Designing a minibinder against a SnoaL-like domain

A histidine on one of the target's strands offers a polar anchor in a site otherwise notable for its arginines and hydrophobic side chains. The target is a SnoaL-like domain-containing protein from Pseudomonadota, and the binder is a 73-residue miniprotein. None of these binders has been made or assayed, so every structure and outcome is a computed prediction.

Target sequence: MKNSFFKTMILTLLSSQAVPAQDAPADVNAGQTDLIEKLAARVQYLEDIIAIQQLQSKYTQLLFTQDYAKIIEQCFAKKAEGIEIEFSDSGVYRGIDGVKRLYTAFEATKQIPGFFTMHLTVNPYIVIARDGQSARSSWMSPGATASSAGARWVWGPYYVDYIREDGEWRIHKTKFVPLFRNRYENSWVQETDHGSVRSSLSVEPDAPPTLYKPYDSKQTDLFKDFPGLPEPY

Starting binder: MNKYLKKMLGDDVDDVFGNNEMGDQMMDYLEELFKENKNNPEKLKKAIKAFKKMKKDGKSGSEIFLEILKILK

Predicted starting complex, target first:
Amino acid sequence: MKNSFFKTMILTLLSSQAVPAQDAPADVNAGQTDLIEKLAARVQYLEDIIAIQQLQSKYTQLLFTQDYAKIIEQCFAKKAEGIEIEFSDSGVYRGIDGVKRLYTAFEATKQIPGFFTMHLTVNPYIVIARDGQSARSSWMSPGATASSAGARWVWGPYYVDYIREDGEWRIHKTKFVPLFRNRYENSWVQETDHGSVRSSLSVEPDAPPTLYKPYDSKQTDLFKDFPGLPEPY
Amino acid sequence: MNKYLKKMLGDDVDDVFGNNEMGDQMMDYLEELFKENKNNPEKLKKAIKAFKKMKKDGKSGSEIFLEILKILK
């Protein structure tokens, strides 16, 4: 009868029939190797979740401080296919060239006294792919924009895909869908003009937005066409 | 709304600057500048002329914005 109660044995232990014909050291080593690999995978997953959150926070902080060149260089992927930005009140900007076009146009905002735009991407729901090389996420973004000439609320979800590129997490695709964009003086219920679907000549998009549904307090299907939470993949 | 700006430049300013987060702030500030210069019709005429010419030439809204700033500030 072998002693087989290894349950509490963080100890040195081994096996009750373990005994001499000891492929038991090999069996014990295989079990320890399996545990180490599982623990390493869990640690990697937690580190990746933290790194993705740091990246998203970096993006929104650089946006706030108008460090647009750093957004392009430090936040977005450079090699992956299918890089894109979508703002549902503007359109879709494709490839690193589309990213550059959009953020280069934002440089003009530095000439507006008191300008800021603050997007607080919070409340993340992140799914990392089983192979650990990409991620999908959903965020809530309370926010505000201002200048010397006025202030507005701007709130809506973000849907952000990330990719590991040369060992670093980078933004692959990002989509902001403002639910409401109202003047400070009007509540989002009182505001009748949350913007319209129109690309500007200032920043010509490569395609129209894939979703545009500004807040309408008279409707009961506000979120019908909104992306859901990311699924495991 | 930017009613004064649209009176001066036309209703198509949304097409030029965008009816989006960035365009809102550009139009709000331009409206302030136009109002501040309401007693300087020569600057206003020059800004309007620049807007129309640059729009016709296919210049970006950001380029147009910066040029109008140079004229009105």
């Amino acid at each position: 009868m072998k002693n087989s109660f290894f349950k509490t044995m963080i100890l040195t232990l081994l096996s009750s029939q373990a005994v001499p014909a000891q492929d038991a050291p090999a069996d014990v080593n295989a079990g320890q190797t399996d545990l180490i690999e599982k623990l390493a995978a869990r640690v990697q997953y937690l580190e990746d979740i933290i790194a993705i959150q740091q990246l998203q926070s970096k993006y929104t902080q650089l946006l706030f401080t108008q460090d647009y060149a750093k957004i392009i260089e430090q936040c977005f992927a450079k090699k992956a296919e299918g890089i894109e930005i979508e703002f549902s009140d503007s359109g879709v900007y494709r490839g690193i060239d589309g990213v550059k076009r959009l953020y280069t146009a934002f440089e003009a905002t530095k000439q507006i006294p008191g300008f800021f735009t603050m997007h607080l991407t919070v409340n993340p729901y992140i799914v990392i792919a089983r192979d650990g090389q990409s991620a999908r996420s959903s965020w809530m973004s309370p926010g505000a924009t201002a200048s010397s000439a006025g202030a507005r609320w701007v709130w809506g979800p973000y849907y952000v895909d990330y990719i590991r590129e040369d060992g670093e997490w980078r933004i692959h695709k990002t989509k902001f869908v403002p639910l409401f964009r109202n003047r400070y003086e009007n509540s989002w219920v009182q505001e009748t003009d949350h913007g319209s679907v129109r690309s500007s000549l200032s920043v010509e998009p490569d395609a129209p937005p894939t979703l545009y549904k500004p807040y309408d307090s008279k409707q009961t299907d506000l979120f019908k066409d909104f992306p859901g939470l990311p699924e495991p993949y | 709304m930017n009613k004064y700006l649209k009176k001066m430049l036309g209703d198509d300013v949304d097409d030029v600057f965008g009816n989006n987060e960035m365009g809102d702030q550009m139009m709000d500030y331009l409206e302030e500048l136009f109002k501040e210069n309401k007693n300087n019709p020569e600057k206003l005429k020059k800004a309007i002329k620049a807007f129309k010419k640059m729009k016709k030439d296919g210049k970006s809204g950001s380029e147009i914005f910066l040029e109008i700033l140079k004229i009105l500030k």

That histidine, target His119, hydrogen-bonds to Glu21 in the binder's third helix. The binder's fifth helix lies against the target helix bearing Ala108 and Gln111. Each step makes substitutions in the incumbent, the best design so far, and is compared with it.

Step 1. Asn20→Phe replaces a binder loop residue that touches target Asp89 and hydrogen-bonds to Ser90, while Tyr29→Ala removes a third-helix ring resting on target Ile112 and Pro113. The result is a far poorer predicted binder. Phe20 reaches target Ser90, Phe106 and Val203, but Ala29 only grazes the surface. Lost ring packing and a lost hydrogen bond could both contribute.

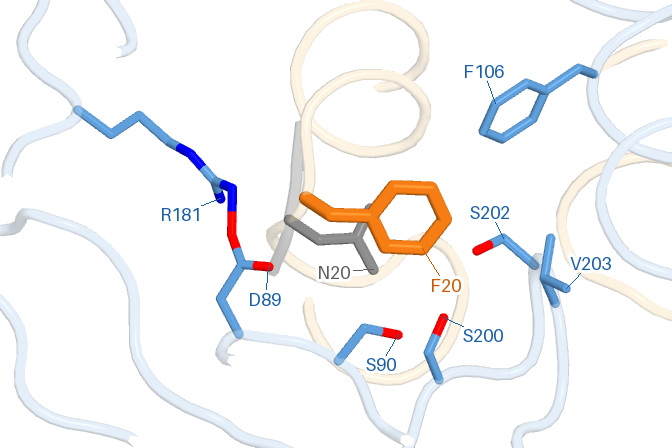
Asn20→Phe near target Asp89, Ser90 and Phe106, with the old side chain gray, the new one orange and target residues blue. Dashes in these pictures mark polar contacts in a single prediction; only those that persist from model to model count as bonds in the text.

Step 2. Asn19→Arg alters a loop residue that hydrogen-bonds to target Arg181 and Ser196 and touches Gly195. It comes out ahead in the prediction and becomes the incumbent. Arg19 keeps the backbone bond to Arg181 and forms a salt bridge with target Asp193. It also brings positive charge close to Arg181, so the contacts do not cleanly explain the gain.

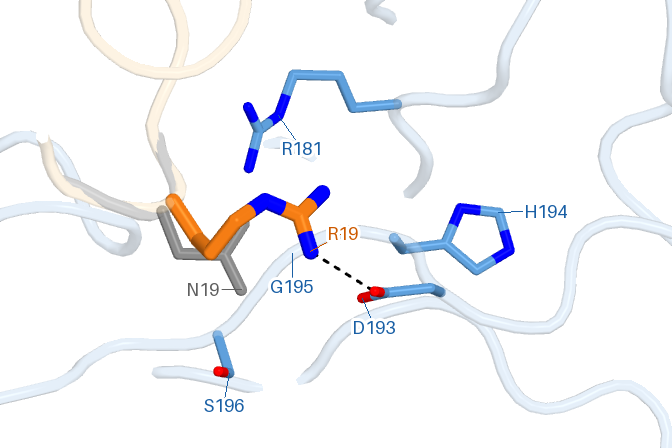
Asn19→Arg beside target Arg181, Asp193 and Ser196.

Step 3. Phe17→Trp, Glu21→Ala and Gln25→Arg come together. Phe17 brushes target Ser202, Glu21 hydrogen-bonds to Thr117 and His119, and Gln25 lies on Phe115 while bonding to Thr145 and Ser147. The design falls far behind in the prediction. Trp17 gains a backbone bond to Ser202, but Ala21 cannot make the glutamate's bonds, and Arg25 sits near target Arg152. Lost anchoring and charge repulsion are both plausible causes.

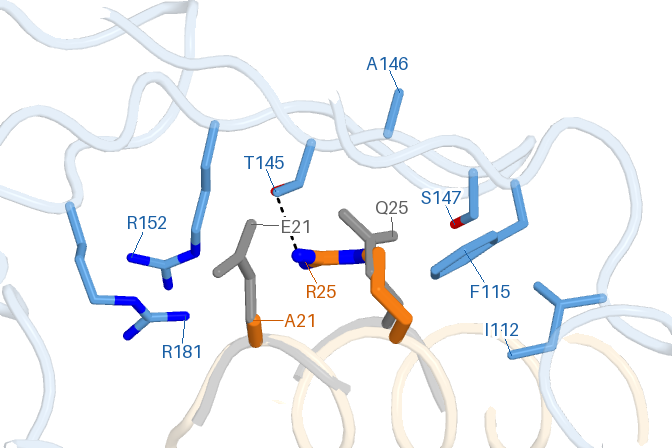
Gln25→Arg and Glu21→Ala with target Phe115, Thr145, Arg152 and Arg181.

Step 4. Ser62→Val, Leu69→Val and Lys73→Arg change the fifth helix and the tail. Ser62 lightly touches target Ala105, Ala108 and Ser202, Leu69 rests on Gln111, and Lys73 has no lasting partner. This is a better predicted binder, and all three substitutions carry forward. Val62 packs against Ser202, Val69 loses contact, and Arg73 hydrogen-bonds to Gln111, including its backbone. Closer packing or the secured tail may account for the gain.

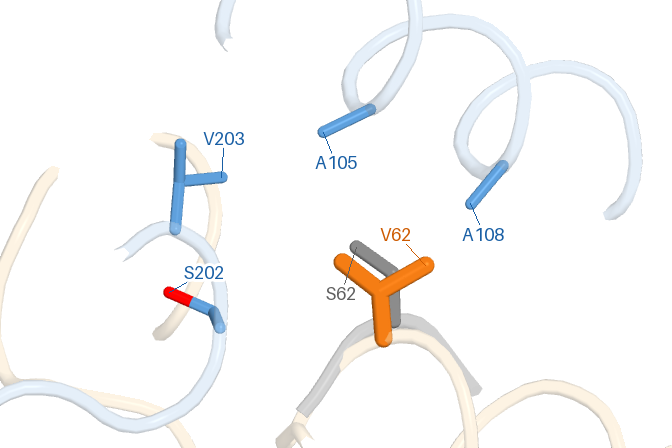
Ser62→Val among target Ala105, Ala108, Ser202 and Val203.

Step 5. Asp28→Glu lengthens a side chain paired with target Arg152, and Val62→Phe enlarges one resting on Ser202. The pair comes out behind in the prediction. Glu28 keeps the salt bridge and Phe62 spreads across target Ala105, Phe106, Ala108, Ser202 and Val203, while binder Met1 leaves target Arg183. The ring may be too bulky for the gap, though neither substitution is isolated.

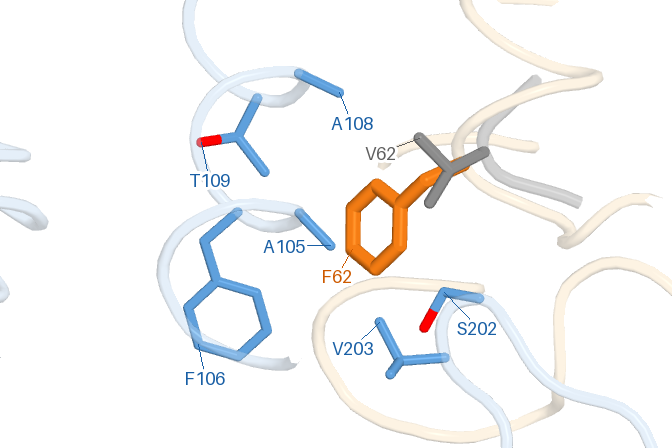
Val62→Phe between target Ala105, Phe106, Ala108 and Ser202.

Step 6. Glu21→Trp replaces the acid bonded to target Thr117 and His119, and Arg73→Lys reverts the tail residue bonded to Gln111. A poorer predicted binder results. Trp21 packs against target Phe106 and Phe115 and still bonds to Thr117, but loses His119, while Lys73 scarcely reaches Gln111. Aromatic packing apparently does not repay the polar contacts given up.

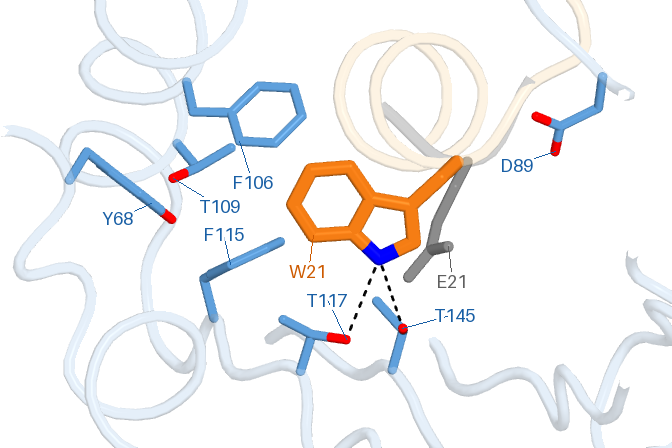
Glu21→Trp near target Phe106, Phe115 and Thr117.

Step 7. Asn20→Arg and Glu21→Ile change neighbors that contact target Asp89, with Glu21 also holding Thr117 and His119. In the prediction, the design lands far behind. Arg20 turns to target Ser90, Leu201 and the Arg198 backbone, and Ile21 meets Phe87 and Phe106. Isoleucine's side chain cannot hydrogen-bond, and binder Arg19 also loses its backbone bond to target Arg181, suggesting that the whole segment is unsettled.

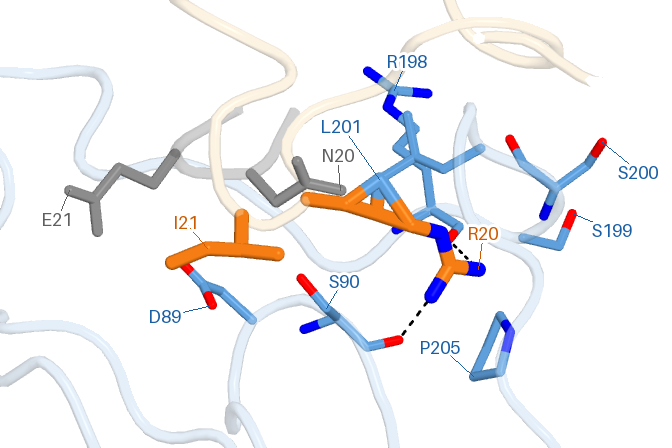
Asn20→Arg and Glu21→Ile with target Asp89, Ser90, Arg198 and Leu201.

Step 8. Gln25→Phe, Met26→Ile and Tyr29→Ile rework the third helix. Gln25 touches target Phe115 and bonds to Thr145 and the Ala146 backbone, Met26 skims Ile112 and Ser202, and Tyr29 covers Ile112 and Pro113. The variant is a much poorer predicted binder. Its placement on the target is too uncertain for new contacts to be read, so they cannot explain the loss.

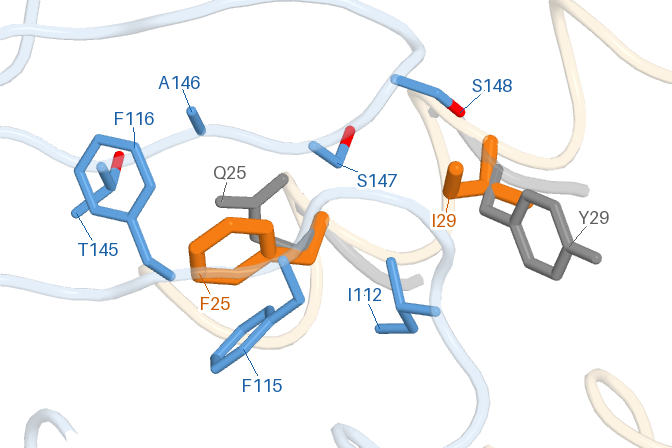
Gln25→Phe and Tyr29→Ile with target Ile112, Phe115 and Thr145.

Step 9. Arg19→Glu reverses the charge paired with target Asp193, and Glu32→Gln neutralizes a residue bonded to Ser148. The design comes out about level in the prediction, and the incumbent stays. Glu19 keeps the backbone bond to target Arg181 and bonds to Ser196, while Gln32 still holds Ser148. Neither original charge seems essential, although opposing effects could cancel.

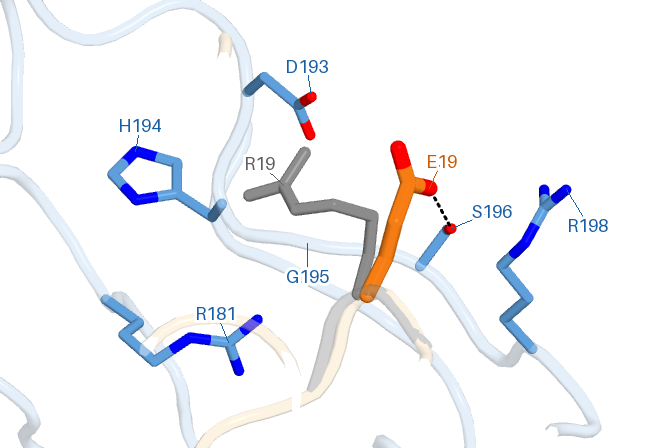
Arg19→Glu beside target Arg181, Asp193, Ser196 and Arg198.

Step 10. Gly18→Leu adds a side chain to a loop position that just grazes target Ser200. This makes a poorer predicted binder. Leu18 gains a backbone bond to target Ser202, but binder Phe17 loses its own, and binder Asp14 and Asp15 lose their salt bridges to target Arg198. Glycine probably permits a loop shape that keeps those acids in place.

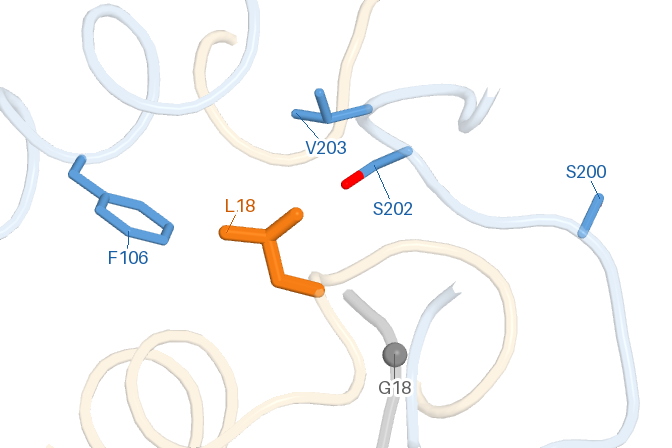
Gly18→Leu near target Phe106, Ser200 and Ser202.

Step 11. Arg19→Thr shortens the residue contacting target Arg181, Asp193, Gly195 and Ser196. Predicted binding is essentially unchanged, and Arg19 stays. Thr19 retains only the backbone bond to Arg181. With glutamate also tolerated, the Asp193 salt bridge looks dispensable, and why arginine outdid asparagine remains unclear.

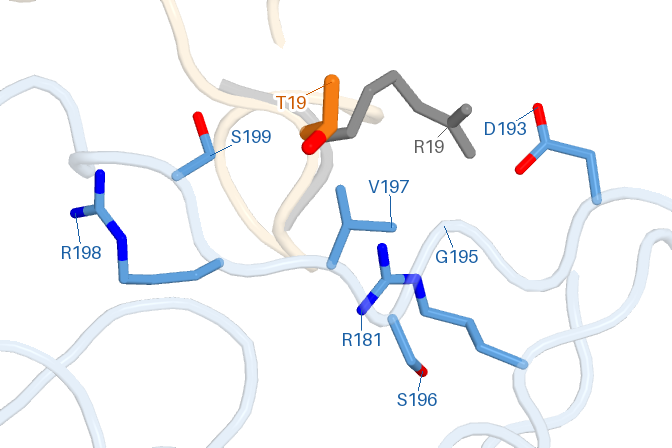
Arg19→Thr beside target Arg181, Asp193 and Ser196.

Step 12. Gln25→Phe replaces the amide bonded to target Thr145 and the Ala146 backbone, and Leu30→Ile alters a helix position with no stable target contact. The prediction puts this pair behind. Phe25 lies against target Phe115, Thr145, Ala146 and Ser147 without hydrogen-bonding, and Ile30 remains off the interface. The missing bonds are the likelier cause, though Ile30 could affect the binder's fold.

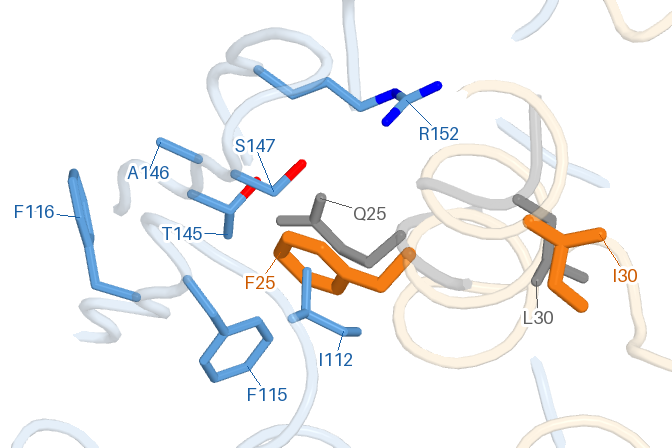
Gln25→Phe and Leu30→Ile with target Phe115, Thr145, Ala146 and Ser147.

Step 13. Leu66→Asn makes a fifth-helix residue polar where it rests on target Ala108. The two designs are roughly tied in the prediction, so Leu66 remains. Asn66 hydrogen-bonds to target Gln111 instead, apparently trading one modest contact for another.

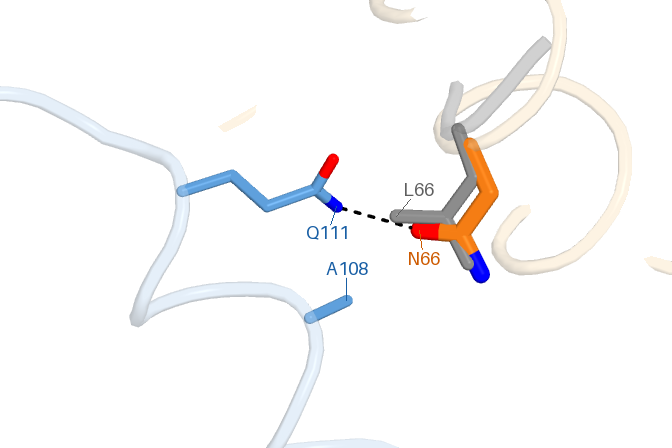
Leu66→Asn next to target Ala108 and Gln111.

Step 14. Met1→Glu changes the terminal residue lying on target Arg183, and Met26→Phe changes one that skims Ile112 and Ser202. The outcome is a better predicted binder, and both substitutions are kept. Glu1 forms salt bridges with target Arg152 and Arg183, despite nearby Glu191, and Phe26 packs against Ala108 and Ile112. Each suits its surroundings, an acid among arginines and a ring on a hydrophobic patch, so either could drive the gain.

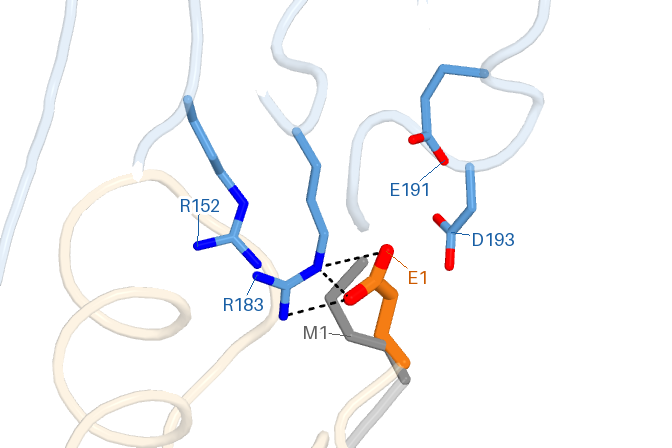
Met1→Glu among target Arg152, Arg183, Glu191 and Asp193.

Step 15. Asn20→Asp puts an acid where the binder touches target Asp89, and Val62→Gly strips the side chain resting on Ser202. This design trails far behind in the prediction. Asp20 bonds to target Ser90 but stays against Asp89, and Gly62 hardly reaches Ser202. Adjacent negative charges, lost packing and glycine's tendency to weaken helices may all contribute.

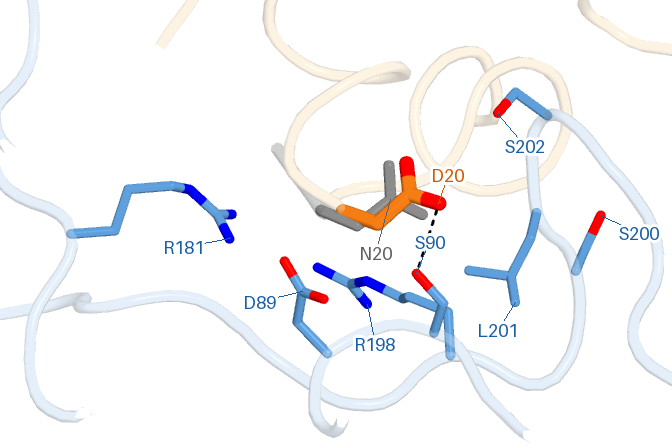
Asn20→Asp near target Asp89, Ser90 and Arg181.

Step 16. Asn2→Gln, Asn20→Asp and Glu21→Ile replace residues that respectively brush target Arg183, touch Asp89, and bond to Thr117 and His119. They yield a far poorer predicted binder. Gln2 grazes target Arg152, Asp20 adds bonds to Ser90 and Arg181, and Ile21 packs against Val154 and Phe176. Losing the glutamate's hydrogen bonds is again a likely cost, possibly compounded by the acid beside Asp89.

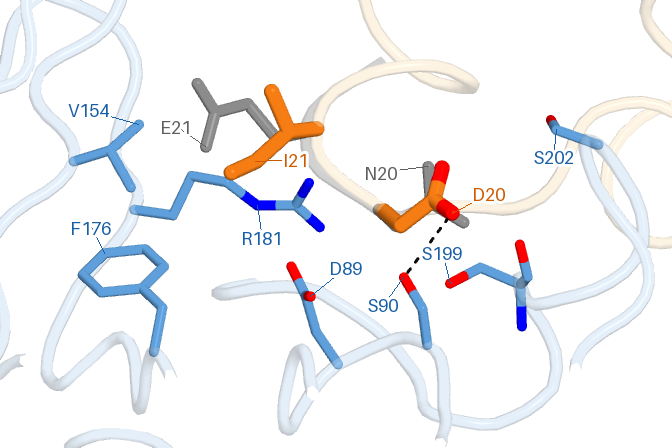
Glu21→Ile and Asn20→Asp with target Asp89, Ser90, Val154 and Phe176.

Step 17. Asn20→Phe, now alone, replaces the amide touching target Asp89. It comes out behind in the prediction. Phe20 lies on Asp89 and Ser90, while binder Glu21 loses its backbone bond to Asp89 and binder Asp15 its bond to target Ser200. A large ring seems to disturb this polar spot. The steeper drop in step 1 hints that Tyr29 matters too, although the incumbent then was different.

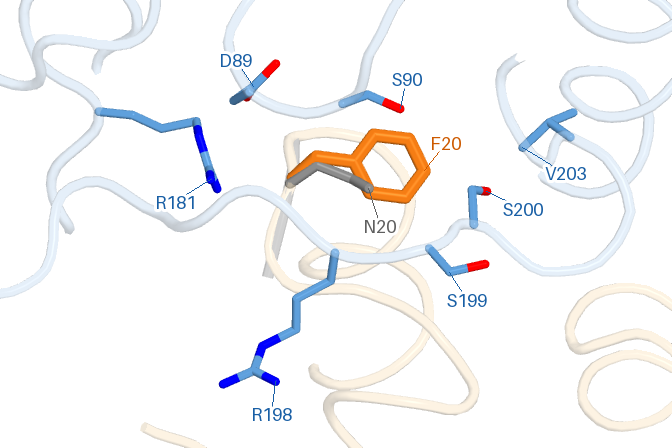
Asn20→Phe near target Asp89, Ser90 and Ser200.

Step 18. Met22→Leu changes a third-helix residue resting on target Phe106, and Ser60→Leu enlarges a loop residue that skims Ser202. The variant is neither a better nor a poorer predicted binder to any clear degree, and the incumbent stays. Leu22 keeps the Phe106 contact, while Leu60 only brushes target Leu201, Ser202 and Glu204. The packing appears to change too little to matter.

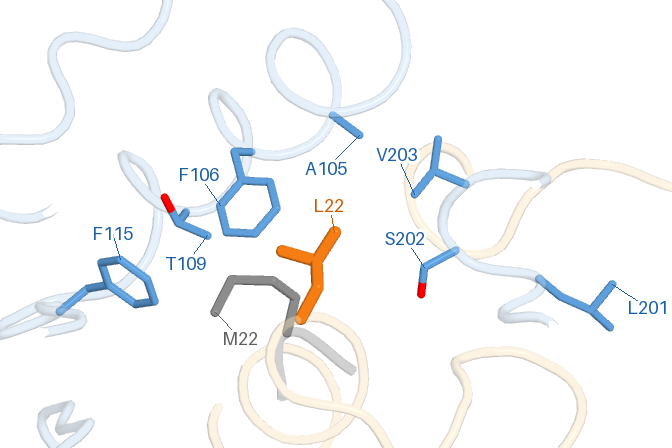
Met22→Leu near target Ala105, Phe106 and Thr109.

The best design is the one from step 14, carrying Met1→Glu, Asn19→Arg, Met26→Phe, Ser62→Val, Leu69→Val and Lys73→Arg. It is a far better predicted binder than the start, and its interface is modelled with confidence.

Final binder: ENKYLKKMLGDDVDDVFGRNEMGDQFMDYLEELFKENKNNPEKLKKAIKAFKKMKKDGKSGVEIFLEIVKILR

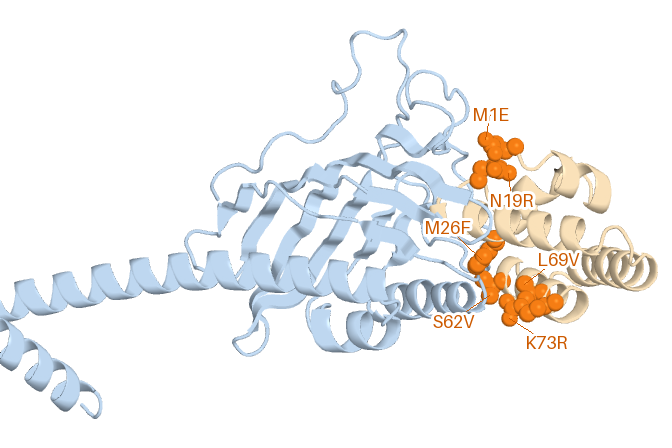
The whole final complex, with the target pale blue, the binder pale orange and side chains that differ from the start as orange spheres.

The predictions favor a polar core on the binder's third helix: Glu21 bonded to target Thr117 and His119, and Gln25 bonded to the Ala146 backbone. Every design replacing either falls behind, though always alongside other substitutions. Acids suit the target's arginines, with binder Glu1 and Asp28 facing Arg152 and Arg183, Asp24 facing Arg181, and Asp15 facing Arg198.

Around this core, the predictions favor binder Phe26, Tyr29 and Phe65 covering target Ala108, Ile112 and Pro113, and methionine or leucine at binder position 22 against target Phe106. The best design also has a compact valine at 62 against target Ser202 and an arginine at 73 reaching Gln111. Binder positions 19, 32 and 66 allow some variety.

The predictions argue against bulk at binder Gly18 and Asn20 and, less directly, against charge at 20, phenylalanine or glycine at 62, and a smaller side chain at 29. Above all, they favor keeping the core's hydrogen bonds over exchanging them for more hydrophobic contact.